Designing a minibinder against a ribonuclease H-like domain

A tyrosine on one of the target's helices was the landmark of this site, its ring lying between a run of acidic residues and a largely nonpolar patch. The target was a ribonuclease H-like domain-containing protein, and the starting design, a 72-residue minibinder, met it with two helices.

Target sequence: MTGTVALDIETISPNLGDGENVDFMDSRDFQLVAVGVGHRLTPDSDIEIDVLWRSGIEDGDEYELLCELVYWLTERHADELITYNGVNFDLRHIRGRAQILADAVGDETLPEAVHVALQRPSYHRDLMHDIISQHGYRMSLEDAVEEHTGARPPAFSWNGETIGNGDIPRLAQKWLTHRSGLADLGDRAPQLRNTLENYIRADIEPLFRLHDNLDR

Starting design: RRRRRFLRRARRLLRKLKTDPDFDSRFLRVLMFLYERAKIIFSSDDGDDDDDDDFDDDDDDDFDFFFFFFRL

All structures and binding outcomes here are computational predictions, not experimental measurements. Each candidate was made from the working design, the best so far, and compared with it. Mutated residues always belong to the binder.

The first candidate changed leucine 17 to phenylalanine and leucine 31 to tyrosine. Leu17 had grazed target Thr74, while Leu31 lay against the landmark, Tyr71, and hydrogen-bonded to it through the backbone. The pair ranked far lower, with no reliable pose. The larger rings may have crowded the interface.

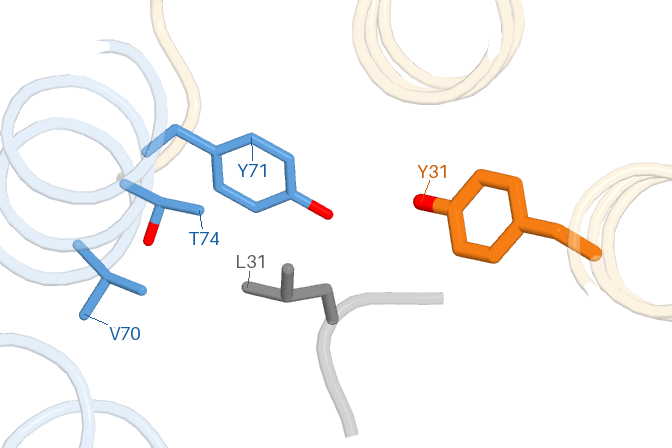
Leucine 31 to tyrosine, overlaid on the earlier pose, with the old side chain gray, the new one orange and target Val70, Tyr71 and Thr74 blue. Dashes in these pictures mark polar contacts in a single prediction; a bond that most other predictions lack is treated as absent in the text.

Next came arginine 3 to aspartate and leucine 34 to tyrosine. Arg3 had formed salt bridges with target Asp61 and Glu64, and Leu34 sat among target Tyr63, Cys67, Val70, Thr109 and Leu110. This candidate scored far below the working design and could not be placed confidently. Charge repulsion or a buried hydroxyl could each explain that.

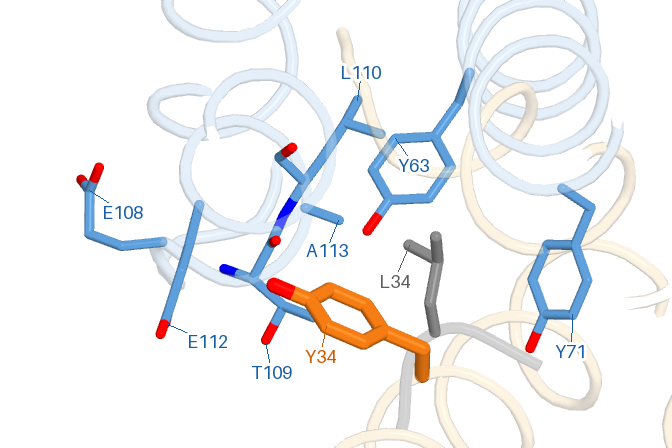
Leucine 34 to tyrosine, overlaid on the earlier pose, near target Tyr63, Thr109 and Leu110.

Leucine 34 to histidine, in the same nonpolar patch, was paired with arginine 37 to glycine, which removed a salt bridge to target Asp107. Predicted binding was far worse, and the pose was uncertain. A polar ring probably suited the patch poorly.

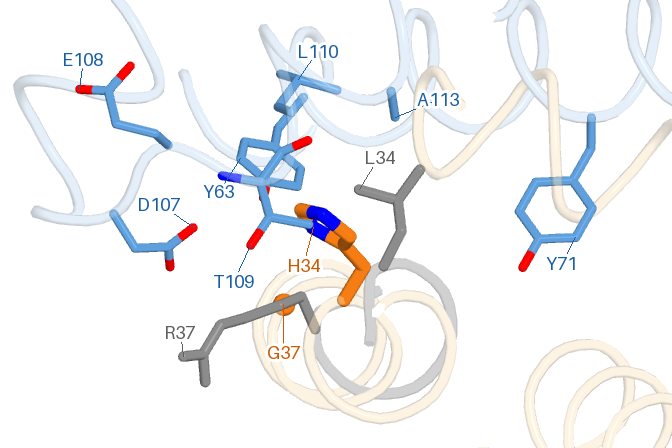
Leucine 34 to histidine and arginine 37 to glycine, overlaid on the earlier pose, near target Tyr63, Asp107 and Leu110.

Alanine 10 to glutamine altered a contact with target Tyr71, while leucine 34 to methionine revisited the patch. Together they were predicted to be strongly deleterious. No dependable pose emerged to show whether the polar amide or the flexible methionine was responsible.

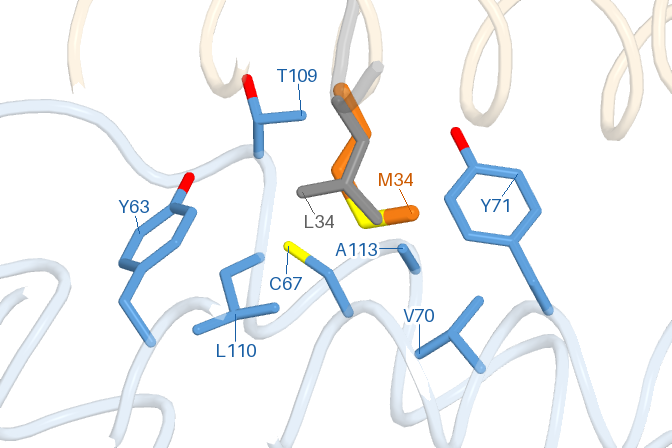
Leucine 34 to methionine, with target Cys67, Val70 and Leu110.

Another candidate combined phenylalanine 6 to leucine with phenylalanine 33 to asparagine. Phe6 had rested on target Cys67, Glu68 and Tyr71, and Phe33 on target Thr109. It ranked higher and became the working design. Leu6 kept the Glu68 and Tyr71 contacts, while Asn33 only brushed Thr109. The binder shifted, bringing its Phe27 to target Arg120 and its Leu34 to Tyr71, so the smaller side chains may have let it seat better.

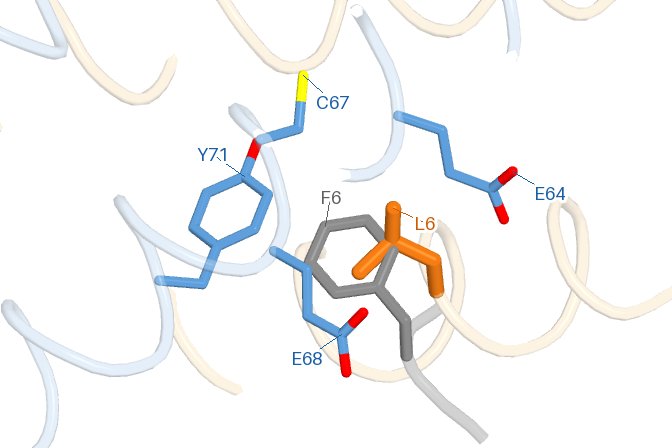
Phenylalanine 6 to leucine, with target Cys67, Glu68 and Tyr71.

Arginine 37 to lysine was tried with phenylalanine 67 to arginine. Arg37 then touched target Asp107 and Thr109 and hydrogen-bonded to the target's Val105 backbone, whereas Phe67 had no lasting contact. The pair was predicted to be neutral and was not kept. Lys37 lost the hydrogen bond but preserved the salt bridge, suggesting that the hydrogen bond mattered little.

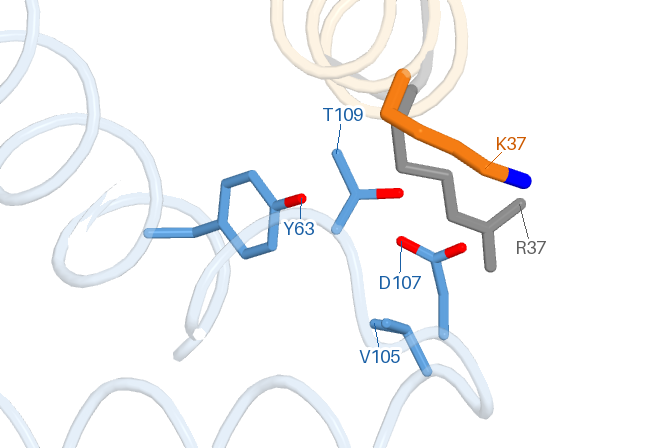
Arginine 37 to lysine, with target Val105, Asp107 and Thr109.

Leucine 13 to histidine and phenylalanine 42 to histidine followed. Leu13 had covered target Tyr71, Thr74 and Glu75, and Phe42 target Tyr63 and Glu64. The candidate ranked far lower. His13 added hydrogen bonds to Thr74, but His42 lost Tyr63. Polar bonds apparently could not replace nonpolar packing.

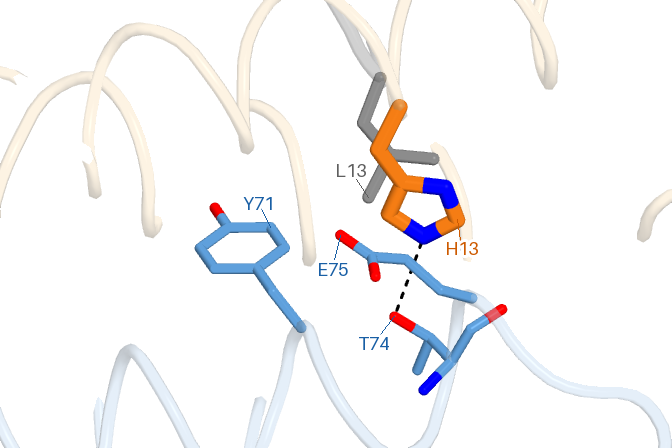
Leucine 13 to histidine, with target Tyr71, Thr74 and Glu75.

Leucine 6 to arginine replaced a residue lying on target Glu68 and Tyr71, and phenylalanine 42 to alanine removed the ring beside target Tyr63. This scored below the working design. Arg6 gained salt bridges to target Glu64 and Glu68 and a hydrogen bond to the target's Trp53 backbone, but left Tyr71, while Ala42 scarcely reached Glu64. Losing cover on the tyrosines probably outweighed the new bonds.

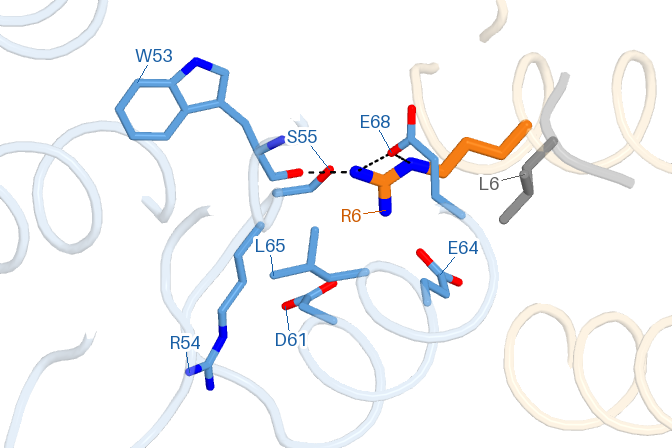
Leucine 6 to arginine, with target Trp53, Glu64 and Glu68.

Phenylalanine 27 to methionine came with asparagine 33 to isoleucine. Phe27 had spanned target Thr74, Val116, Ala117 and Arg120, and Asn33 skimmed target Thr109. The candidate was predicted to bind worse. Ile33 leaned on Thr109, but Met27 kept only Val116 and Arg120, perhaps because a thin chain covers less than a ring.

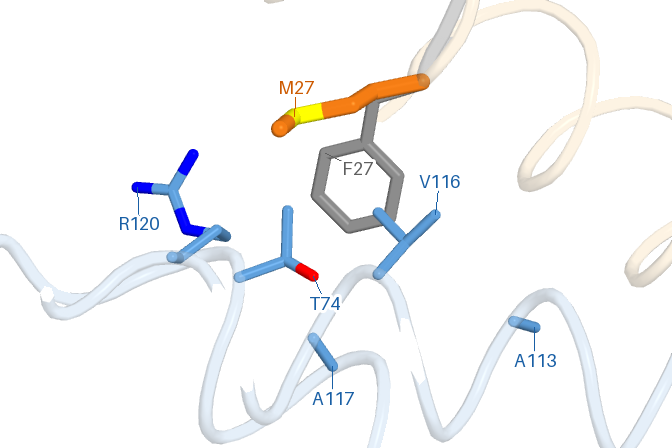
Phenylalanine 27 to methionine, with target Thr74, Val116, Ala117 and Arg120.

Leucine 34 to isoleucine and alanine 38 to aspartate changed neighbors on the second helix. Leu34 occupied the patch, and Ala38 just reached target Cys67. The result ranked far lower, without a credible pose. Isoleucine's branching may have fitted badly, or aspartate may have been costly to bury.

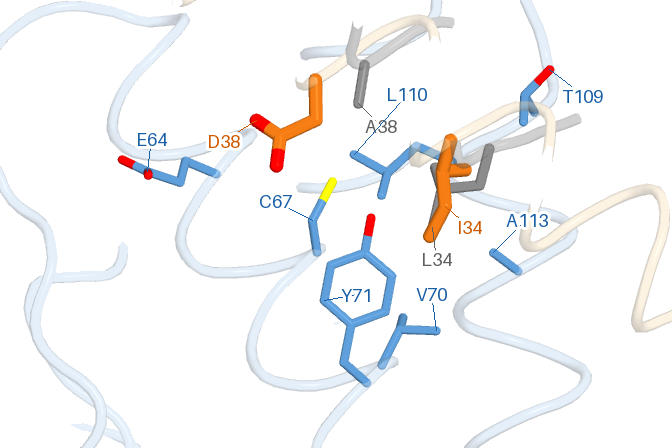
Leucine 34 to isoleucine and alanine 38 to aspartate, with target Cys67, Val70 and Leu110.

Alanine 10 to serine, against target Tyr71, was combined with phenylalanine 70 to tryptophan, away from the interface. The pair was predicted to be deleterious. Ser10 still touched Tyr71 and Trp70 made no stable contact, so the contacts offered no explanation.

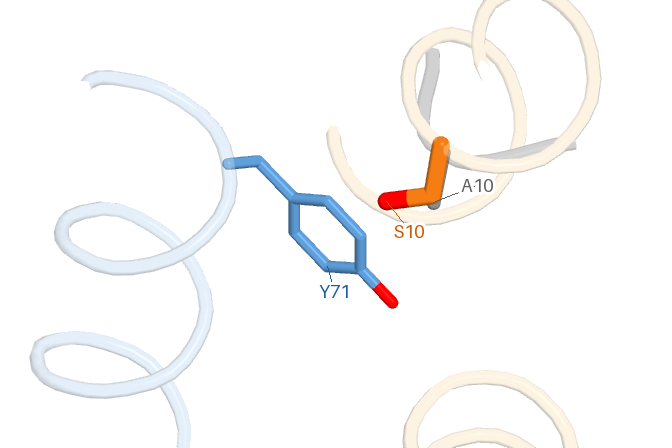
Alanine 10 to serine, with target Tyr71.

Phenylalanine 23 to leucine and tyrosine 35 to lysine each removed a ring. Phe23, in a loop, had lain on target Thr74, and Tyr35 lightly touched target Tyr71. The candidate scored far below the working design, with no settled pose. Either ring might have supported the binder's own fold.

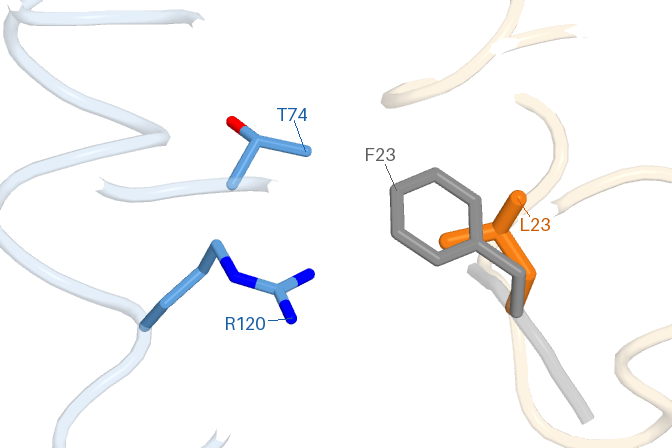
Phenylalanine 23 to leucine, with target Thr74 and Arg120.

Leucine 31 to valine accompanied phenylalanine 42 to histidine, altering contacts with target Tyr71 and Tyr63 respectively. Binding was predicted to be far worse, and placement was unreliable. Both mutations plausibly reduced nonpolar cover of the tyrosines.

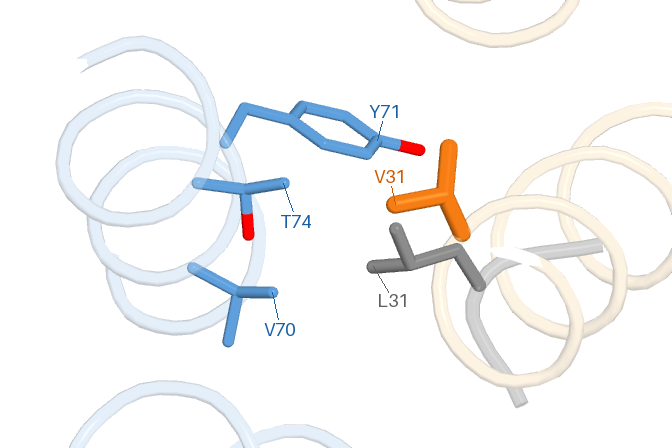
Leucine 31 to valine, with target Val70, Tyr71 and Thr74.

Leucine 34 to glutamate put a charge in the patch, while phenylalanine 70 to leucine changed a residue with no regular target contact. The pair ranked far lower and yielded no trustworthy pose. Burying a carboxylate was the likelier cause.

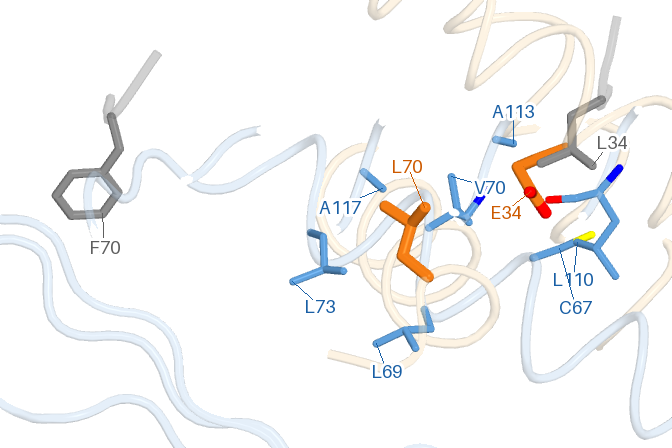
Leucine 34 to glutamate and phenylalanine 70 to leucine, overlaid on the earlier pose, near target Cys67, Val70 and Leu110.

Leucine 6 to histidine was joined by isoleucine 41 to phenylalanine. Leu6 had touched target Glu68 and Tyr71, and Ile41 target Tyr63 and Val105. This was predicted to be strongly deleterious. The pose moved, and Phe41 kept the same partners, while His6 hydrogen-bonded to Glu68 but left Tyr71. As with arginine, that trade may have been costly.

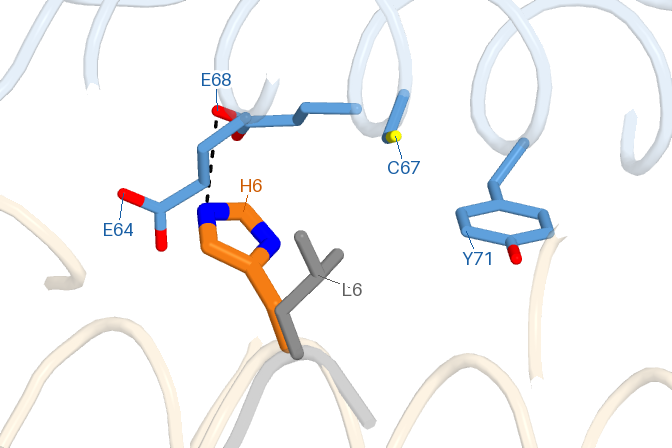
Leucine 6 to histidine, with target Glu64, Glu68 and Tyr71.

Leucine 34 to phenylalanine and alanine 38 to methionine enlarged both neighbors. Leu34 had contacted target Cys67, Val70, Tyr71, Thr109, Leu110 and Ala113, while Ala38 hardly met Cys67. The candidate scored far above the working design and replaced it. Phe34 kept those partners and added target Tyr63, and Met38 settled onto Cys67 and Tyr71. Together they probably filled the patch more completely, without the polar or charged group that every earlier pair involving position 34 had introduced.

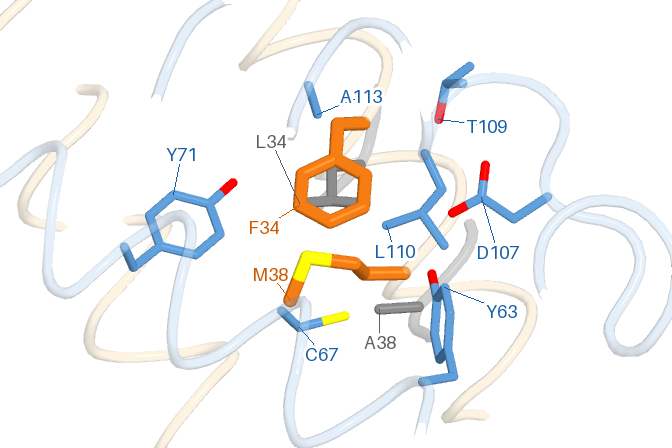
Leucine 34 to phenylalanine and alanine 38 to methionine, with target Tyr63, Cys67, Tyr71 and Leu110.

Alanine 10 to methionine was paired with lysine 18 to alanine. Ala10 had touched target Tyr71, and Lys18 had no consistent partner. Predicted to bind better, this became the working design. Met10 stayed on Tyr71, which binder Leu6 and Arg9 now also touched, although Phe34 left it. A longer nonpolar chain may have suited the ring better than serine or glutamine, though Ala18 could also have contributed.

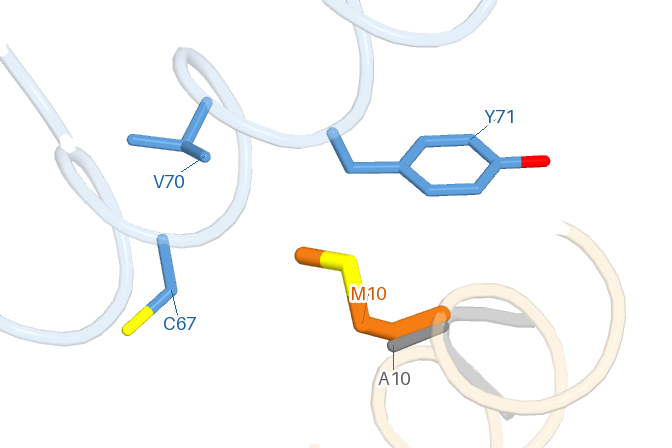
Alanine 10 to methionine, with target Cys67, Val70 and Tyr71.

Arginine 1 to asparagine came with arginine 37 to glycine. Arg1 had no persistent contact, whereas Arg37 formed salt bridges with target Asp107 and Glu108 and a hydrogen bond to the target's Gly106 backbone. The candidate ranked about level and was not kept. Gly37 retained only glancing contacts, suggesting that those polar bonds added little, perhaps because water competes for them.

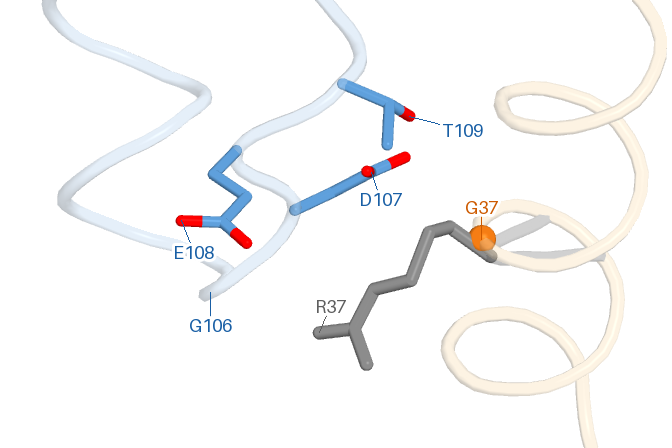
Arginine 37 to glycine, with target Gly106, Asp107 and Glu108.

The best design therefore carried Leu6, Met10, Ala18, Asn33, Phe34 and Met38. It ranked far higher than the start, with a confidently predicted interface.

Final design: RRRRRLLRRMRRLLRKLATDPDFDSRFLRVLMNFYERMKIIFSSDDGDDDDDDDFDDDDDDDFDFFFFFFRL

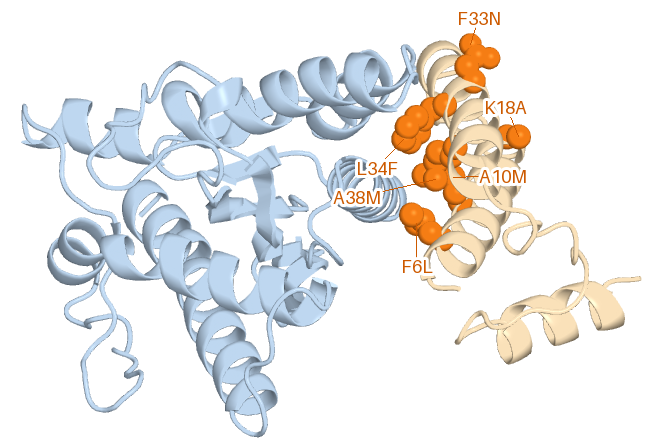
The final complex, with the target pale blue, the binder pale orange and side chains differing from the start as orange spheres.

The predictions favored nonpolar packing, though paired mutations leave individual contributions uncertain. On the binder, they favored phenylalanine at 34 with methionine at 38, filling the patch around target Tyr63, Cys67, Val70 and Leu110, and leucine at 6 and 13 with methionine at 10, covering target Tyr71. Phe23, Phe27, Leu31, Ile41 and Phe42 completed the surface, and no candidate replacing them ranked higher. Binder Arg2 and Arg3 matched the target's acidic Asp61, Glu64 and Glu68, while position 37 tolerated lysine or glycine. The predictions disfavored polar or charged side chains at 6, 10, 13, 34, 38 and 42, even where these made new hydrogen bonds or salt bridges.